# Antibody Fv changes at a lysine-centred site on UDP-N-acetylglucosamine 2-epimerase

A loop lysine, held by both antibody chains at once, was the most distinctive residue of this site. The target was UDP-N-acetylglucosamine 2-epimerase from a hydrothermal vent metagenome, possibly a single domain of it. Every structure and binding outcome here was computed from a modelled interface, and none was measured.

Target sequence: MLGPVRQEVLSGYSNKSKFDKLNTKLKYFEDTQIVDDDYVQAATFSNTCRSKGVQGSHIDFLICAVAFRLKSEIFTTDNDFSYYEKHIPIQLFKM

Starting Fv: VH: QVQLVESGGGLVKPGGSLRLSCVSSGFEFRIYYMSWVRQAPGGGLEWVANIRSYPSSIYYVDSVKGRFTSSRDNTKNSLFLQLNSLRAEDTGIYYCTREDITEYNWGQGTLVTVSS VL: DVVLTQSPLSLPVILGQPASISCRSSQSLVNKYGNTYLNWFQQRPGQSPRRLIYKVSERASGVPERFSGSGSGTDFTLEISRVEAEDVGIYYCMQTTGDKYTFGQGTKVEIK

Numbering is sequential along each chain and follows no antibody scheme. The lysine, target K71, formed a salt bridge with heavy-chain E99 and hydrogen bonds with light-chain CDR-L1 and CDR-L3. CDR-H1 lay against target T44, F45 and P89, while CDR-H2 serines hydrogen-bonded to target D37 and Q41. Each mutant was made from, and compared with, the best design so far, called the reference.

## Heavy-chain T102R

The T102R mutant, modelled with the target, seemed about the same as a binder. The CDR-H3 threonine had no steady contact, whereas arginine reached the target I90 backbone and lay against Q91. Heavy-chain I101 and light-chain N31 each lost contact elsewhere, perhaps offsetting the gain. The change was not kept.

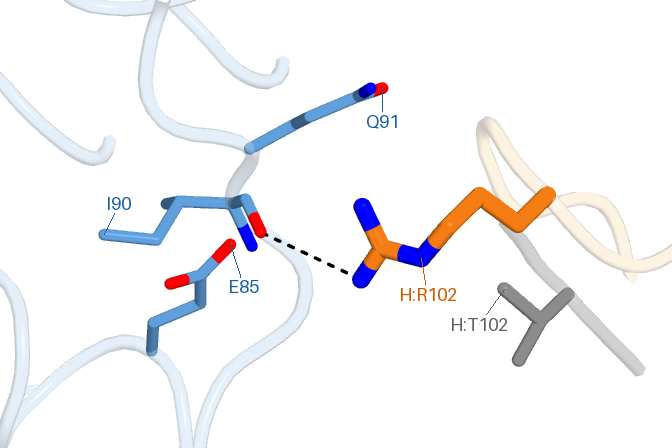
Heavy-chain T102R beside target E85, I90 and Q91, with the old side chain gray, the new one orange and target residues blue. Each close-up shows one of several predicted models, with close polar atoms joined by dashes; the text goes by what most predictions agree on, which may be fewer bonds.

## Heavy-chain Y32V and S56T

With Y32V and S56T in place, the Fv was predicted to bind far worse. Heavy-chain Y32 had rested on target P89, and heavy-chain S56 had hydrogen-bonded to target D37. The mutant could not be placed reliably, so contacts offered no explanation. Both changes were dropped.

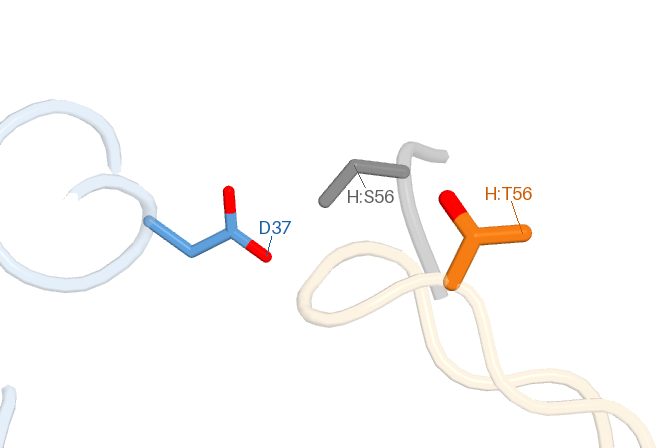
Heavy-chain S56T beside target D37.

## Heavy-chain S53Y

S53Y was a predicted regression from the reference. The CDR-H2 serine had hydrogen-bonded to target Q41, and the tyrosine mutant gave no trustworthy pose. A bulky ring may have been a poor substitute for a small polar group here, and serine stayed.

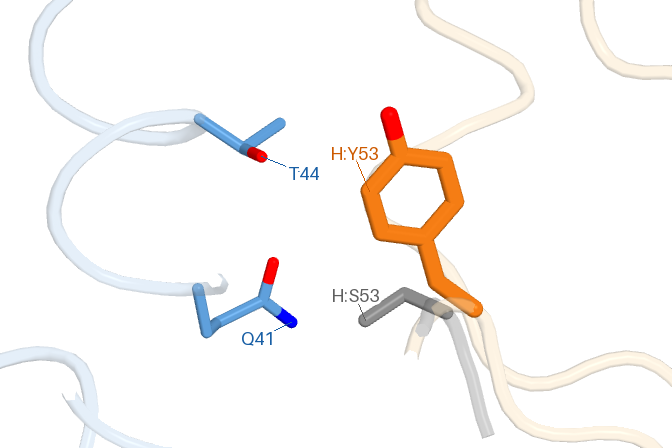
Heavy-chain S53Y near target Q41 and T44.

## Light-chain Y101Q

In the modelled complex, Y101Q seemingly made little difference to binding. Glutamine lost the tyrosine's hydrogen bond to target K71 and found no lasting partner, while light-chain N31 let go of target L70. Those bonds appeared dispensable, and the reference stood.

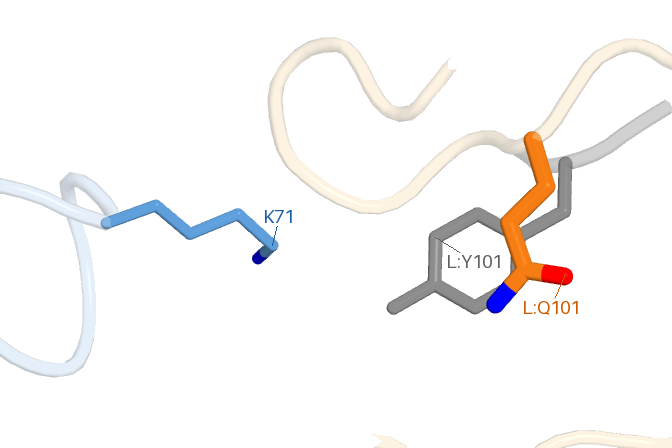
Light-chain Y101Q beside target K71.

## Heavy-chain R52Y and I101M, light-chain N31W

With these changes in place, predicted binding was about the same. Heavy-chain Y52 removed a positive charge near target R69 but only grazed D37, and heavy-chain M101 retained only target Q91. Light-chain W31 exchanged hydrogen bonds to the target backbone for packing against L70. Gains and losses may have cancelled, and nothing was kept.

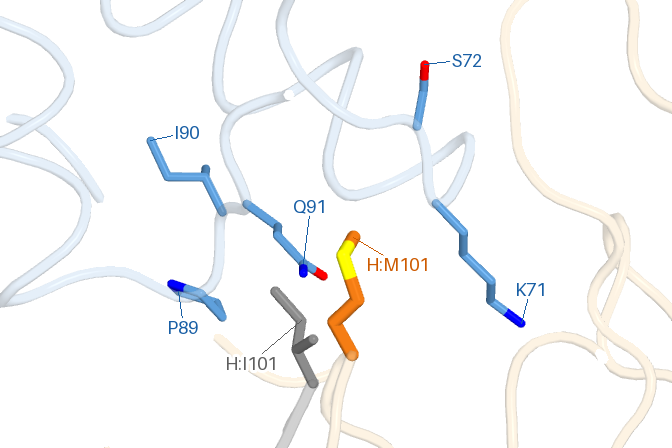
Heavy-chain I101M near target P89, I90 and Q91.

## Heavy-chain I31L, I101L and T102R

This combination was a predicted improvement and became the reference. Heavy-chain L31 kept its backbone bond to target Q41 and its hydrophobic seat on F45, I88 and P89, but left T44. Heavy-chain L101 and R102 both met target Q91, the arginine adding a hydrogen bond.

The pose shifted, giving heavy-chain R52 a salt bridge to target D37 and costing light-chain N31 its hydrogen bonds. T102R alone had been neutral, and no single change could be credited.

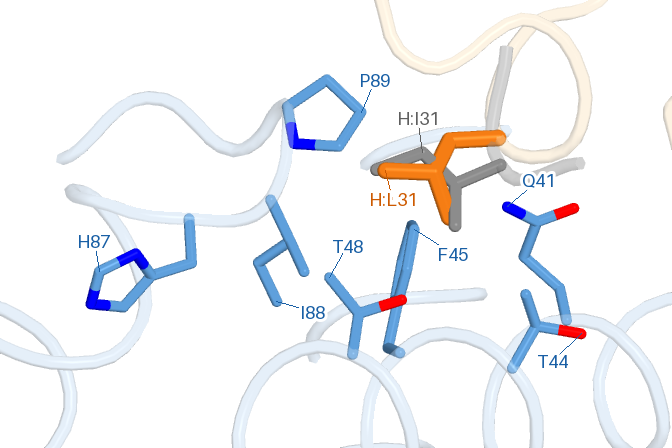
Heavy-chain I31L among target Q41, T44, F45, I88 and P89.

## Heavy-chain R52I

The R52I mutant was modelled as a weaker binder and was discarded. Isoleucine still touched target D37 but could not form the salt bridge. In this pose, that attraction probably outweighed the arginine's repulsion by nearby target R69.

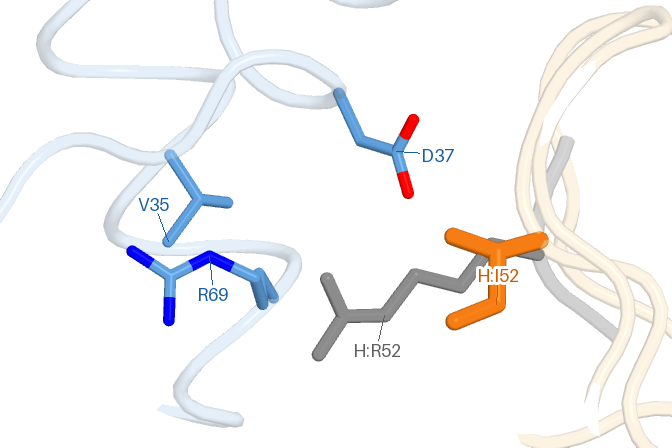
Heavy-chain R52I near target V35, D37 and R69.

## Heavy-chain Y54S

With Y54S in place, the Fv was predicted to bind better, and the change was carried forward. Tyrosine and serine both leaned on target V40, so the contacts did not explain the gain. A smaller side chain may have let CDR-H2 settle more easily against the helix.

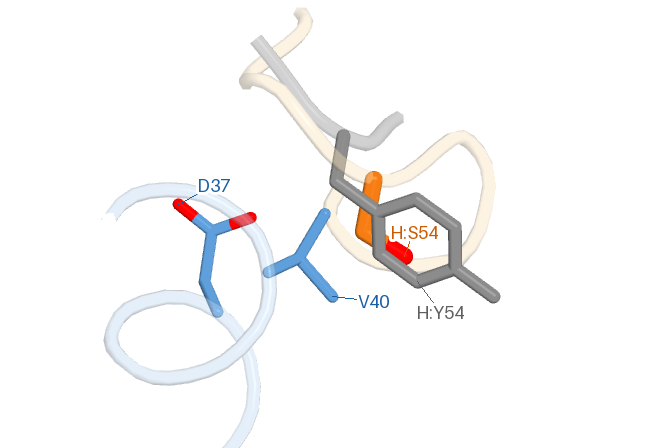
Heavy-chain Y54S beside target D37 and V40.

## Heavy-chain R30G and S53D, light-chain Y33K

This mutant was a large predicted regression, had no dependable pose and was dropped. Heavy-chain R30 had touched target T44, and heavy-chain S53 had bonded to target Q41. Light-chain Y33 had covered target T32 and L70 and bonded to the Q33 backbone. An aspartate near target D37 could have been repelled, but the changes were not separated.

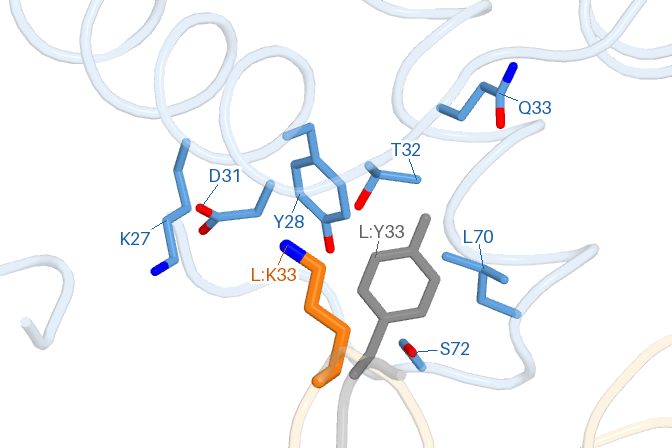
Light-chain Y33K near target T32, Q33 and L70.

## Heavy-chain Y33F

The Y33F mutant, modelled in complex, was seemingly no different as a binder. Both rings lay against target F68 and R69, suggesting that the hydroxyl contributed little. A new hydrogen bond from heavy-chain R30 to target T48 brought no clear benefit, and tyrosine remained.

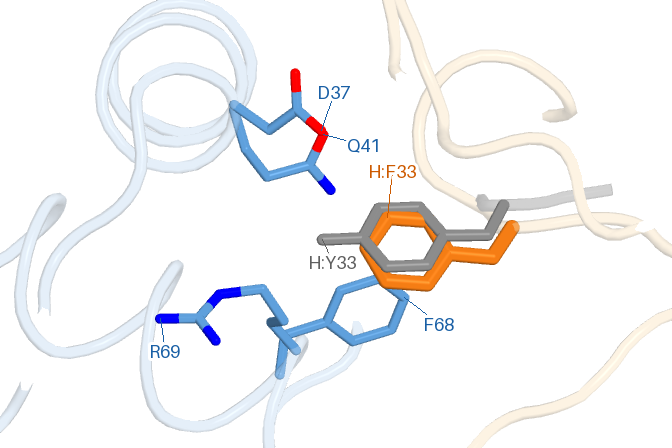
Heavy-chain Y33F near target D37, Q41, F68 and R69.

## Heavy-chain S53Y, light-chain Y33H and T96Y

With these changes, the Fv was expected to bind worse. Heavy-chain Y53 traded the hydrogen bond to target Q41 for contact with V40. Light-chain H33 left target L70, touching Y28 and bonding to T32. Light-chain Y96 lay against target K71 instead of bonding to it, and reached the R69 backbone.

The result resembled that of S53Y alone, though the light-chain contribution was unresolved. None of the changes was kept.

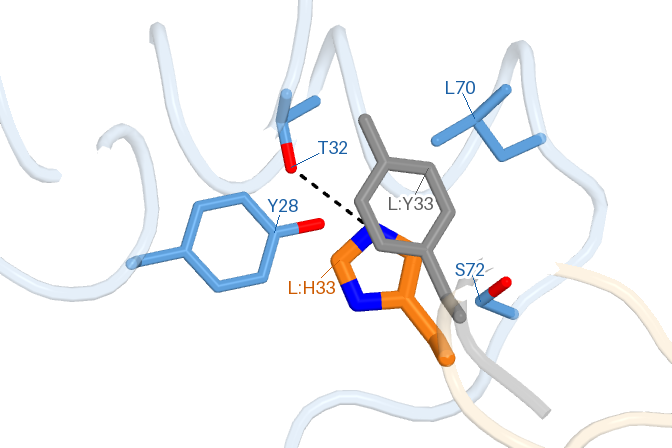
Light-chain Y33H near target Y28, T32 and L70, with the old binder laid onto the new pose.

## Light-chain Y33L

Y33L was a computed improvement on the reference and replaced it. Leucine preserved the CDR-L1 packing against target T32 and L70 while giving up the bond to the Q33 backbone. Elsewhere, the heavy-chain S53 backbone gained a bond to target D37. A compact hydrophobic side chain seemed sufficient beside target L70.

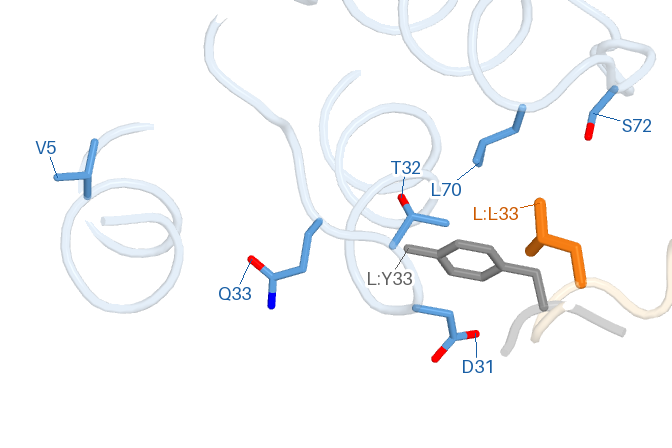
Light-chain Y33L beside target T32, Q33 and L70.

## Heavy-chain R52M

The modelled R52M mutant seemed to bind about as well as the reference and was not adopted. By now the arginine touched target R69 and had no salt bridge to D37; methionine touched target D37 instead. Having no bridge to lose may explain why this change was tolerated when R52I was not.

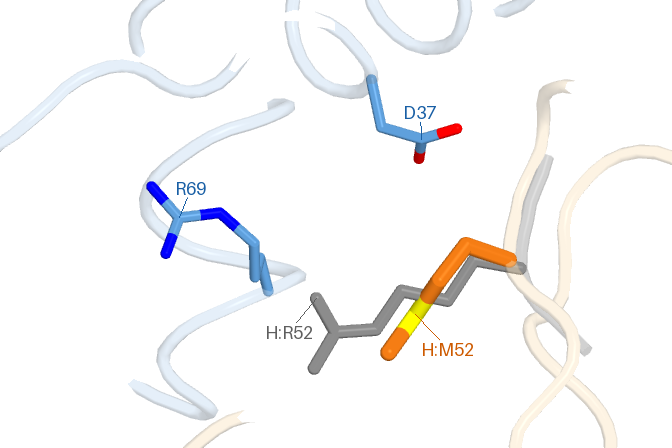
Heavy-chain R52M near target D37 and R69.

## Heavy-chain S57Y and E99Y, light-chain Y37F

With these changes in place, predicted binding was far worse, and the reference stood. Heavy-chain Y57 still touched target D37. Heavy-chain Y99 stayed against target K71 but lost the salt bridge, and light-chain F37 lost the bond to the target L70 backbone. CDR-H2 also lost backbone bonds to target D37. Depriving the enclosed lysine of its countercharge was a plausible cause, though not an isolated one.

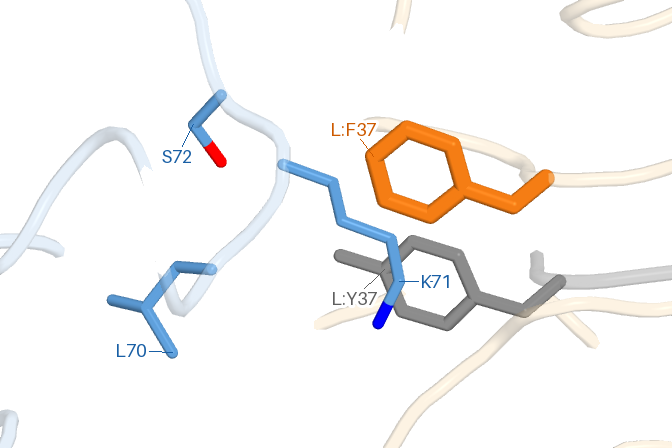
Light-chain Y37F beside target L70, K71 and S72.

## Heavy-chain S53F

S53F was a predicted step back from the reference and was dropped. Phenylalanine kept the backbone bond to target D37 and spread across D37, V40, Q41 and F68, but lost the hydrogen bond to Q41. As with tyrosine, added bulk apparently could not replace the serine's polar fit.

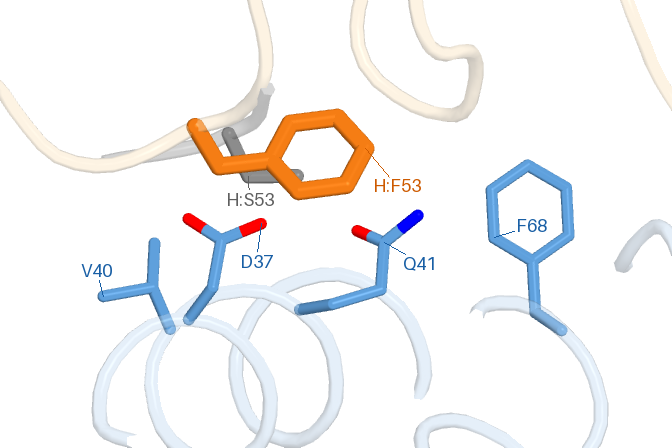
Heavy-chain S53F among target D37, V40, Q41 and F68.

## Heavy-chain D100S, light-chain Y37W

This mutant, modelled with the target, was seemingly a stronger binder and became the reference. Heavy-chain D100 had only brushed target F68, and serine made no steady contact. Light-chain W37 stayed against target K71 and bonded to its backbone rather than that of L70. Either the indole's fit or the removal of a charge with no target partner could have helped.

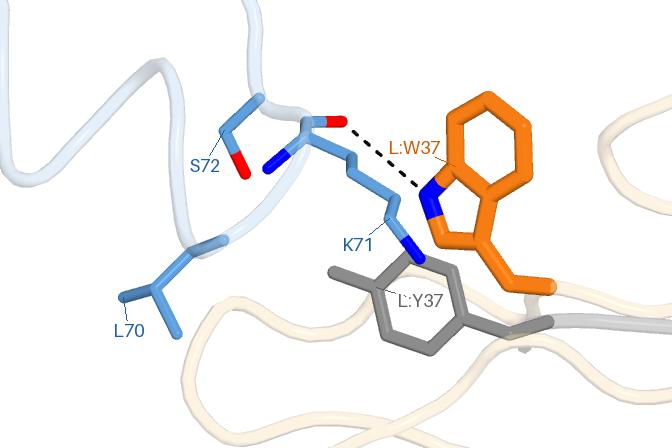
Light-chain Y37W beside target L70, K71 and S72.

## Heavy-chain Y33W, light-chain N31D

With this pair in place, the Fv was predicted to bind far worse, and neither change was kept. Heavy-chain W33 still covered target F68 and R69 and added bonds to D37 and Q41, but heavy-chain S53 and S54 lost bonds to target D37. Light-chain D31 lost the asparagine's bond to the target L70 backbone. The larger ring may have displaced the serines, or the new charge may have been unsuitable.

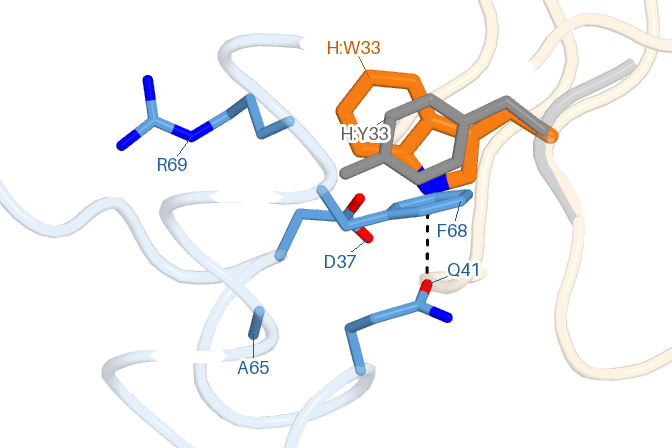
Heavy-chain Y33W among target D37, Q41, F68 and R69.

## The final design and what the target wanted

The best design carried heavy-chain I31L, Y54S, D100S, I101L and T102R with light-chain Y33L and Y37W. It was predicted to bind far better than the starting Fv, with a confidently modelled interface.

Final Fv: VH: QVQLVESGGGLVKPGGSLRLSCVSSGFEFRLYYMSWVRQAPGGGLEWVANIRSSPSSIYYVDSVKGRFTSSRDNTKNSLFLQLNSLRAEDTGIYYCTRESLREYNWGQGTLVTVSS VL: DVVLTQSPLSLPVILGQPASISCRSSQSLVNKLGNTWLNWFQQRPGQSPRRLIYKVSERASGVPERFSGSGSGTDFTLEISRVEAEDVGIYYCMQTTGDKYTFGQGTKVEIK

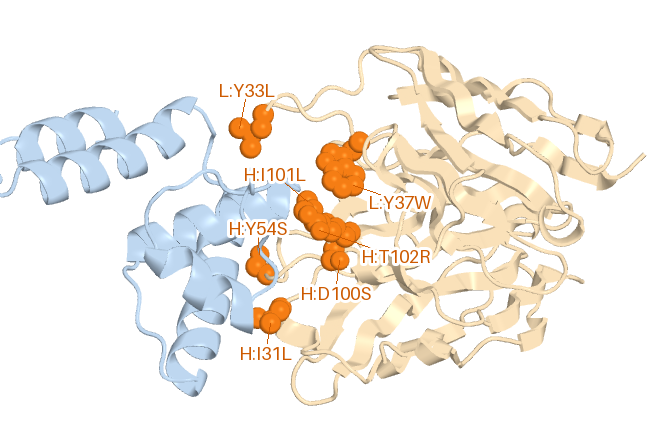
The whole final complex, with the target pale blue, the binder pale orange and side chains that differ from the start as orange spheres.

Around target K71, the predictions favored an acid at heavy-chain 99 and an aromatic hydrogen-bond donor at light-chain 37. Against the helix bearing target D37, V40 and Q41, they favored small polar residues, with serine at heavy-chain 53 and 54.

Elsewhere they favored moderate hydrophobic packing: heavy-chain L31 and Y32 by target P89, tyrosine or phenylalanine at heavy-chain 33 over target F68, and light-chain L33 against target T32 and L70. Heavy-chain L101 and R102 ended up at target Q91 and E73 respectively, although their benefit appeared only in combination with I31L.

The predictions argued against aromatics at heavy-chain 53, and against removing heavy-chain R52 while it bridged to target D37. Mutants that lost heavy-chain E99 or Y32, or carried heavy-chain D53 or W33, fared far worse, though each included other changes. Extra contacts alone did not reliably improve predicted binding.